Interviewer: What is the target, and where does the binder sit on it?

Designer: It is a phosphoglycolate phosphatase from an unclassified member of Candidatus Altiarchaeales. The site spans helices, strands and loops, mixing charged and hydrophobic side chains. Every structure and binding verdict here is a prediction from a modelled interface, not a measurement.

Interviewer: The target sequence is: MKFKAVLFDMDGVLTDSFESCFRGFNFALEHFKKRAISREEYIKNCWGTPVNTDLEMYLGKDARISFASEFYHTNYTRFIEHTKIFPGVVEILNYLKEGGFKTAVVTNTHRKLTLKILEKFNLINYFDAVFGGDDVSEGKPAPEIVLKACEELGVLPKDAVMVGDTDSDMKAGRIAGCFTIGAGVKGDVKIENLIELKKYLS

The starting binder is a nanobody with this sequence: EVQLQASGGGLVQPGGSLRLSCAASGIILSKVKVSWYRQAPGKQREVVATIFRNGQTSYQDSVEGRFTISRDMAKNTVYLQMNSLKPEDTAVYFCNALDTRGDRREYWGQGTQVTVSS

A model of the two together, with the target as the first chain:
């Protein structure tokens, strides 16, 4: 009841996008002459962290990471067919809109790609603000992107909820001072689907 | 009182251009999110272009590369430059402003008709 804003990660929360991200990442690695990695390795080392950090891990610090990142983002839509909206996303976003909640996307994905994905799935109208990994100097788990979203929405972090599916999301939200709700991971509370958010926002 | 005035619609041939304007009073458009929506006969209203408070823009796939949303701070006006118009762009166009700095407030302008026909 006391919360005024809900901040959402996109990948793994709004969009079921693991396969698109995984294939896009391996496409970039292979373009730059590195061996594709397994799903298990991608989950362990990459999912939930900024793609620049992930690319640096596999391409090396001397590689032109900005060029590799641009390649990844430019070619991501080749794999968009593997992305779907999670069940209940539109319902919860309508609930928040009708309840007068302020909303934002806070994602390690670059802003331009994030906006394109949200537009493709007809989600852009639900969000008062959108922040991508290139809007900050350090992506999640650092709190900067969460703090910027709170500032843009005109809310104190203590009055906002951070919803995410990774430890990076929960750390970013906690350090920023937000209440954290983990979709499949442990935050201040854990949920299995987004409709459960109603229980904590009423 | 907040008022939004959309204008600049009209009849144009395919391939032509129009510039829509959304002028505002009672609200500073550069400090809020502004979107252009359109509604064709028998269809649901859909967003076609958005400019966020921080200046970032987003476009529907069908208009990207052809439409440009922009702001003129001196005139407190948001524009939609529509180039390479197609018959499927025929619709009533509405501007929308969303202010979240206090209580969340949404404002709509009256529509302006755009008709693209040969």
């Amino acid at each position: 009841m006391k919360f005024k804003a809900v901040l959402f990660d996109m990948d793994g929360v709004l969009t079921d996008s693991f396969e698109s991200c995984f294939r896009g990442f391996n496409f970039a690695l292979e373009h730059f002459k590195k061996r594709a990695i397994s799903r298990e390795e991608y989950i362990k080392n990459c999912w939930g962290t900024p793609v620049n950090t992930d690319l640096e891990m596999y391409l090396g610090k001397d590689a032109r990471i900005s060029f590799a990142s641009e390649f990844y983002h430019t070619n991501y839509t080749r794999f968009i067919e593997h992305t779907k909206i999670f069940p209940g996303v539109v319902e919860i976003l309508n609930y928040l809109k009708e309840g007068g909640f302020k909303t934002a996307v806070v994602t390690n994905t670059h802003r331009k790609l994030t906006l394109k994905i949200l537009e493709k799935f007809n989600l852009i109208n639900y969000f008062d603000a959108v922040f991508g990994g290139d809007d900050v100097s350090e992506g999640k788990p650092a709190p900067e992107i969460v703090l910027k979203a709170c500032e843009e929405l005109g809310v104190l972090p203590k009055d906002a909820v951070m919803v995410g599916d990774t430890d990076s999301d929960m750390k970013a939200g906690r350090i920023a001072g937000c209440f954290t709700i983990g979709a499949g991971v442990k935050g201040d509370v854990k949920i299995e689907n987004l409709i459960e958010l109603k229980k904590y926002l009423s | 009182e907040v008022q939004l005035q959309a204008s600049g619609g009209g009849l144009v041939q395919p391939g032509g251009s129009l510039r829509l304007s959304c002028a505002a009073s009672g609200i500073i458009l550069s400090k809020v999110k502004v979107s252009w929506y359109r509604q064709a006969p028998g269809k649901q209203r859909e967003v076609v272009a958005t400019i966020f408070r921080n200046g970032q823009t987003s476009y529907q796939d069908s208009v990207e590369g052809r439409f440009t949303i922009s702001r003129d701070m001196a005139k407190n006006t948001v524009y939609l430059q529509m180039n390479s118009l197609k018959p499927e762009d025929t619709a009533v166009y509405f501007c929308n402003a969303l202010d979240t700095r206090g209580d969340r407030r949404e404002y709509w302008g009256q529509g302006t008709q755009v008709t693209v026909s040969s």

Numbering runs sequentially along each chain, without an antibody scheme. The first round is R101→D in the binder's CDR3, where the arginine only grazes target K102. What happens?

Designer: Computed binding goes down, and the variant has no reliable placement on the target. An acid near a lysine looks attractive, and the arginine's faint contact doesn't explain the loss. The starting design remains the current lead.

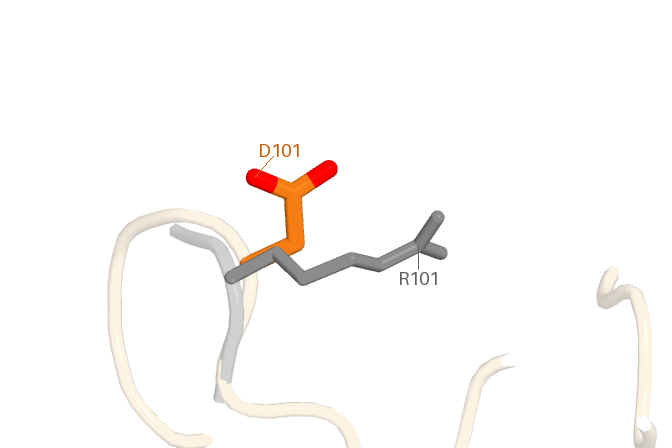
Close-up of binder R101→D, with the old side chain gray and the new one orange; target residues, blue in these close-ups, are too distant to appear here. Throughout, dashed lines are the polar contacts of just the one model drawn; the discussion ignores those that don't recur across predictions.

Interviewer: Binder F52, in CDR2, lies against target L115, I124, D128, A129 and V130. What does F52→V do?

Designer: That variant is less likely to bind, by the model, and its pose is uncertain. Valine is still hydrophobic, but probably too short to cover the patch that the phenyl ring spans. F52 stays.

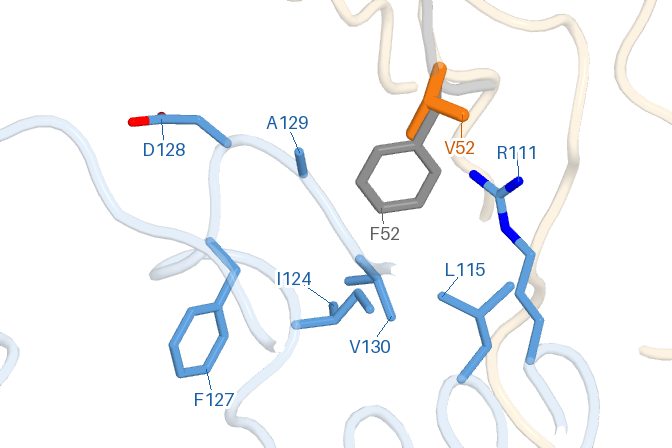
Binder F52→V, overlaid on the earlier pose, with target R111, L115, I124, F127, D128, A129 and V130.

Interviewer: Binder N54, also in CDR2, has no consistent partner on the target. How does N54→K fare?

Designer: It is predicted to be harmless, with no real gain. The lysine reaches target E152 and rests against it without forming a salt bridge. Perhaps that contact only just repays the cost of restraining a flexible side chain. The current lead keeps asparagine.

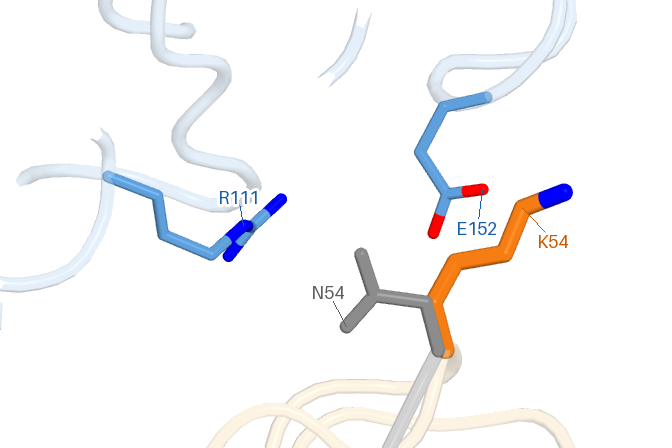
Binder N54→K with target R111 and E152.

Interviewer: And N54→V, replacing that same unpartnered asparagine?

Designer: This substitution is expected to reduce affinity, so it is dropped. No dependable pose emerges. Since lysine is tolerated, the trouble may be valine's lack of polarity, or its branching close to the backbone, which restricts the shapes a loop can take.

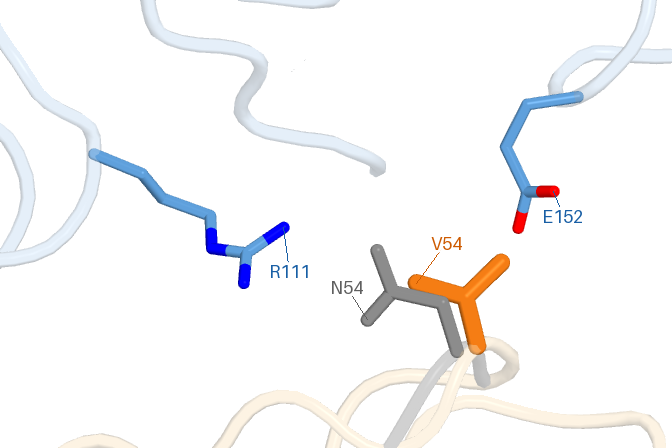
Binder N54→V with target R111 and E152.

Interviewer: What about N54→I, again from the asparagine with no lasting contact?

Designer: Computed binding falls, and N54 is retained. The model cannot place this variant with confidence either. Isoleucine shares valine's branching and hydrophobicity, which supports the idea that this kind of side chain is poorly suited here.

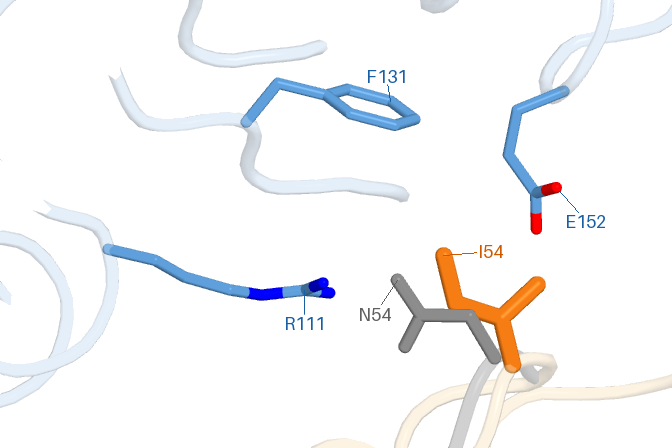
Binder N54→I, overlaid on the earlier pose, with target R111, F131 and E152.

Interviewer: Back at binder F52, on the patch around target L115, I124 and V130, what comes of F52→N?

Designer: It is predicted to be harmful, and phenylalanine stays. There is no trustworthy pose to inspect, but a small polar amide is probably a poor partner for those hydrophobic side chains. Like valine, it also gives up the ring's broad surface.

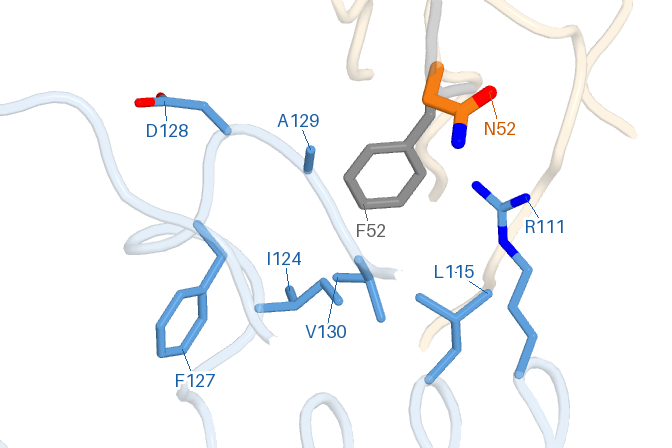
Binder F52→N, overlaid on the earlier pose, with target R111, L115, I124, F127, D128, A129 and V130.

Interviewer: In CDR3, binder R104 forms a salt bridge with target D128. What is the result of R104→N?

Designer: By the model, the nanobody becomes less likely to bind, and its position on the target is unresolved. Asparagine is neutral, so it cannot keep the salt bridge, and it may be too short to offer a hydrogen bond instead. The current lead is unchanged.

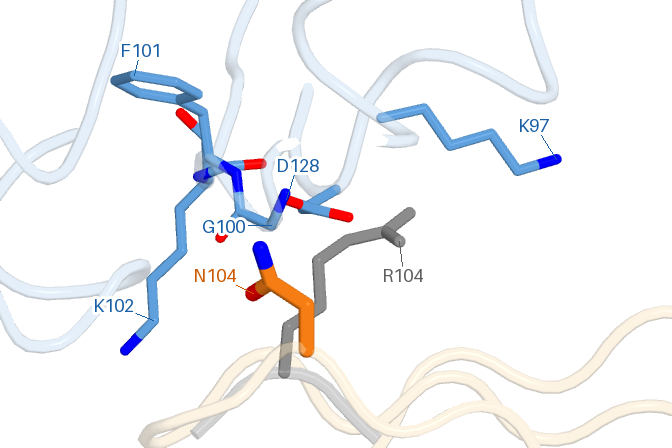
Binder R104→N, overlaid on the earlier pose, with target K97, G100, F101, K102 and D128.

Interviewer: Nearby, binder T100 touches target K102 and D128, and its backbone hydrogen-bonds to K102. How does T100→A turn out?

Designer: Computed binding goes up, and this becomes the current lead. Alanine keeps the backbone hydrogen bond and the contact with target D128, but no longer presses against K102. Threonine's extra bulk seems unnecessary, and removing it may let the loop settle more comfortably.

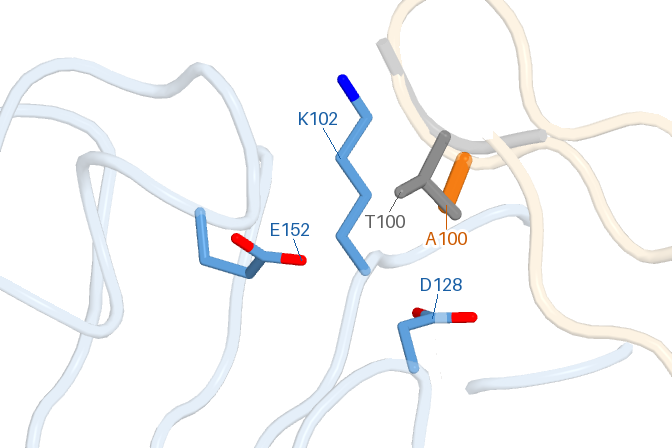
Binder T100→A with target K102, D128 and E152.

Interviewer: With A100 in place, binder R53 in CDR2 makes a salt bridge with target E152 and a hydrogen bond to its backbone. What does R53→H do?

Designer: It is expected to reduce affinity sharply, and no convincing pose remains. Arginine's long, charged side chain can engage both the acid and the backbone of that glutamate. Histidine, shorter and mostly neutral, probably cannot do the same. R53 is kept.

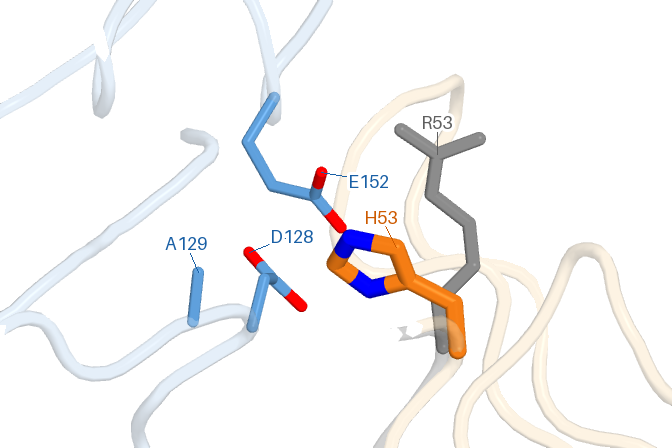
Binder R53→H, overlaid on the earlier pose, with target D128, A129 and E152.

Interviewer: Binder Q56, in the same loop, leans on target R111. What follows from Q56→E?

Designer: Computed binding drops steeply, so the substitution is discarded. One might expect glutamate to pair with that arginine, but the model finds no secure arrangement, and the contacts don't account for so large a loss. An opposite charge nearby does not guarantee a salt bridge.

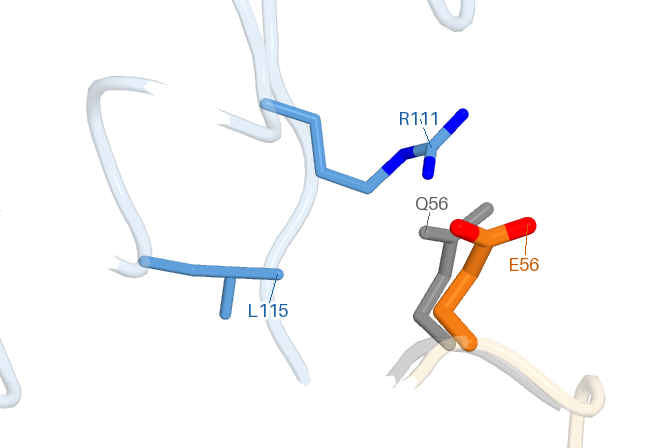
Binder Q56→E with target R111 and L115.

Interviewer: And Q56→P, from the same glutamine against target R111?

Designer: That is predicted to be helpful, and P56 joins A100 in the current lead. Proline still rests on target R111, and binder N54 now touches target E152. Proline's ring restricts the backbone, so it may hold CDR2 in a shape that suits the site, without adding charge as glutamate does.

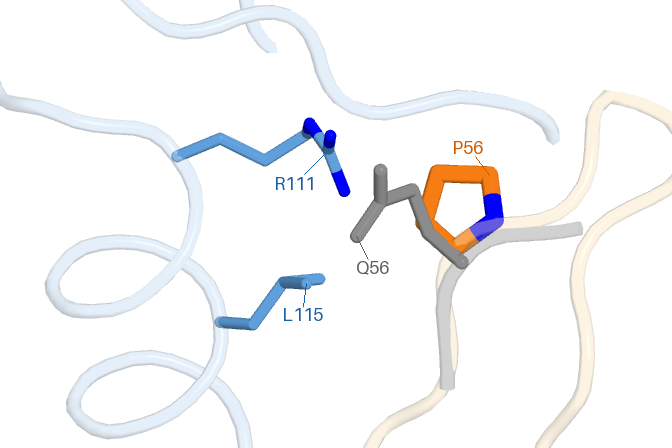
Binder Q56→P with target R111 and L115.

Interviewer: Binder F52 still covers target L115, I124, D128, A129 and V130. What happens with F52→Y?

Designer: The variant is far less likely to bind, by the model, and lacks a reliable pose. Tyrosine adds only a hydroxyl, but that group may find neither room nor a hydrogen-bond partner in this largely hydrophobic patch. The current lead keeps F52.

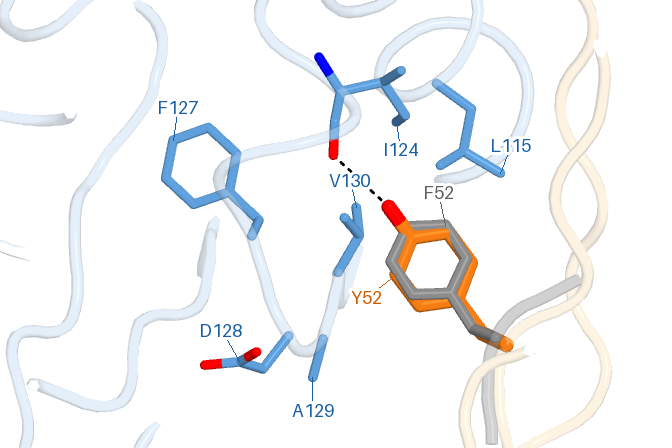
Binder F52→Y with target L115, I124, F127, D128, A129 and V130.

Interviewer: How about F52→W, with the phenylalanine starting on that same patch?

Designer: It is expected to reduce affinity and is not carried forward. Tryptophan keeps the old contacts and adds target F127, while binder S58 loses touch with target I124. The larger ring may fit only by nudging its surroundings apart, so a wider reach at one residue need not improve the interface.

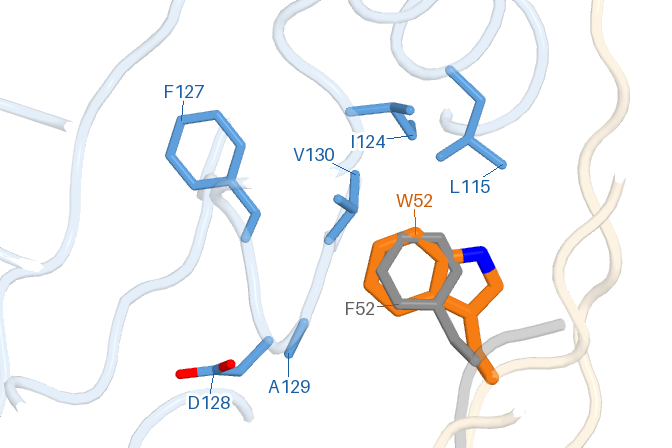
Binder F52→W with target L115, I124, F127, D128, A129 and V130.

Interviewer: Binder N54 now lies against target E152. What is the verdict on N54→D?

Designer: It is expected to enhance affinity, and D54 enters the current lead. The aspartate changes partners, forming a salt bridge with target R111. In CDR3, binder L98 gains contact with target D128, and binder R104 with target K102. Aspartate keeps asparagine's size and avoids the hydrophobic branching of valine and isoleucine, so it plausibly adds a charge pair without straining the loop. The earlier substitutions here lack A100 and P56, though, so the comparison is imperfect.

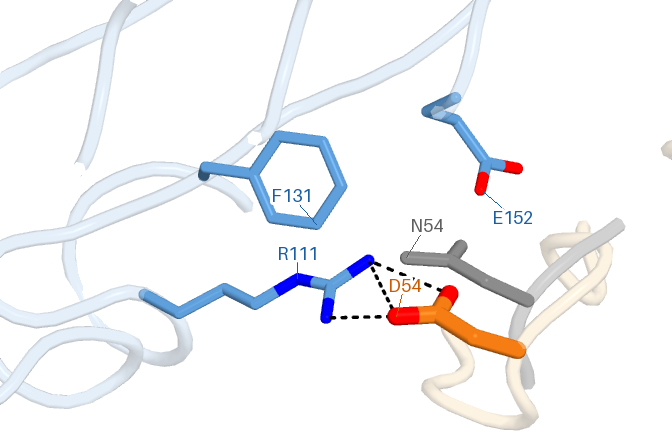
Binder N54→D with target R111, F131 and E152.

Interviewer: Binder R104 now touches target K102 and D128, keeping its salt bridge with the latter. What does R104→H change?

Designer: Computed binding stays about level, and the current lead retains arginine. Histidine touches both residues too, and hydrogen-bonds to target D128 and the backbone of target G100. Binder E106 gains a salt bridge with target K97, while binder R101 and G102 lose their backbone hydrogen bonds to target K102. The gains and losses appear to cancel. Histidine's ring may supply reach and surface that asparagine lacks.

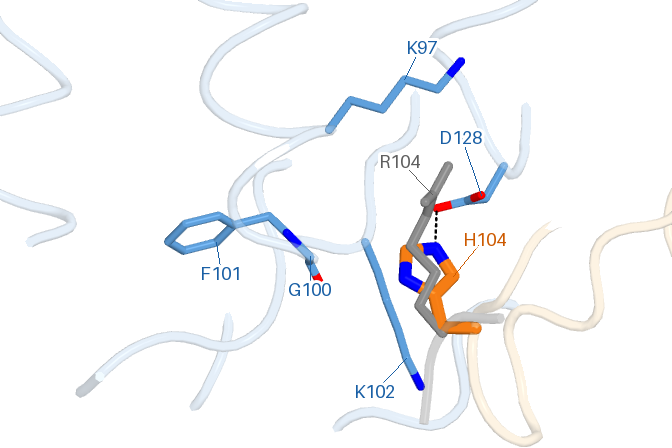
Binder R104→H with target K97, G100, F101, K102 and D128.

Interviewer: In CDR1, binder K33 hydrogen-bonds to the backbone of target F127. How does the K33→I round go?

Designer: The substitution is predicted to be very harmful, so K33 stays. The model gives no settled pose. Isoleucine's side chain cannot donate a hydrogen bond, and it may leave that stretch of target backbone without a polar partner.

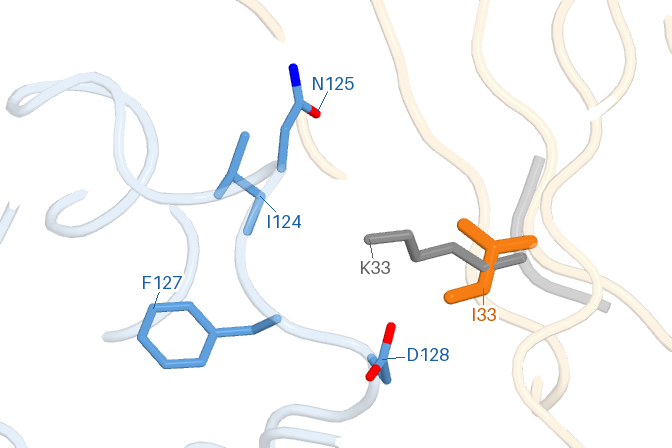
Binder K33→I with target I124, N125, F127 and D128.

Interviewer: Which design comes out best overall?

Designer: The one carrying N54→D/Q56→P/T100→A. By the model, it is far more likely to bind than the starting nanobody, although confidence in its predicted interface is only moderate.

Its sequence is: EVQLQASGGGLVQPGGSLRLSCAASGIILSKVKVSWYRQAPGKQREVVATIFRDGPTSYQDSVEGRFTISRDMAKNTVYLQMNSLKPEDTAVYFCNALDARGDRREYWGQGTQVTVSS

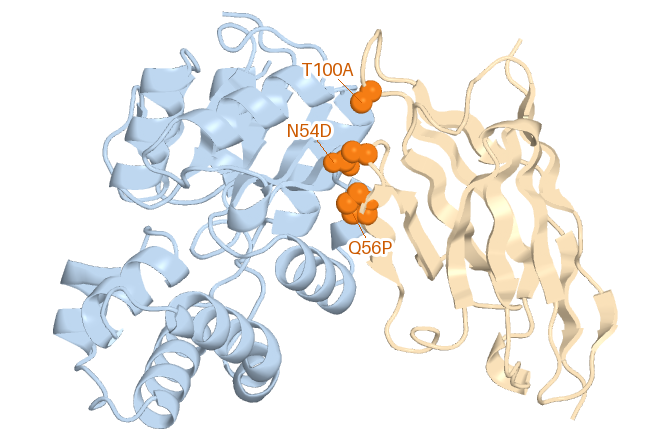
The whole final complex, with the target pale blue, the binder pale orange and the side chains of N54→D/Q56→P/T100→A as orange spheres.

Interviewer: So what does this target want from a binder?

Designer: The predictions favor a closely fitted hydrophobic contact surrounded by well-placed polar ones. Binder F52 supplies that contact on target L115, I124, D128, A129 and V130. Around it, they favor lysine at binder position 33 for the backbone of target F127, arginine at 53 for target E152, aspartate at 54 for target R111, and proline at 56 against that same arginine.

In CDR3, they favor a small alanine at binder position 100, with the backbone of residues 100 to 102 hydrogen-bonding to target K102. Arginine is preferred to aspartate at binder position 101, and in the final design it hydrogen-bonds to the backbone of target E151 and E152. Binder position 104 needs a side chain that can engage target D128, with arginine and histidine predicted to serve about equally.

On the binder, the predictions argue against smaller, larger or more polar replacements for F52, branched hydrophobic residues at 54, and asparagine at 104. The steepest computed losses come from isoleucine at 33, tyrosine at 52, histidine at 53 and glutamate at 56. Charge has to be judged position by position: near the same target R111, an acid is favored at binder position 54 and strongly disfavored at 56.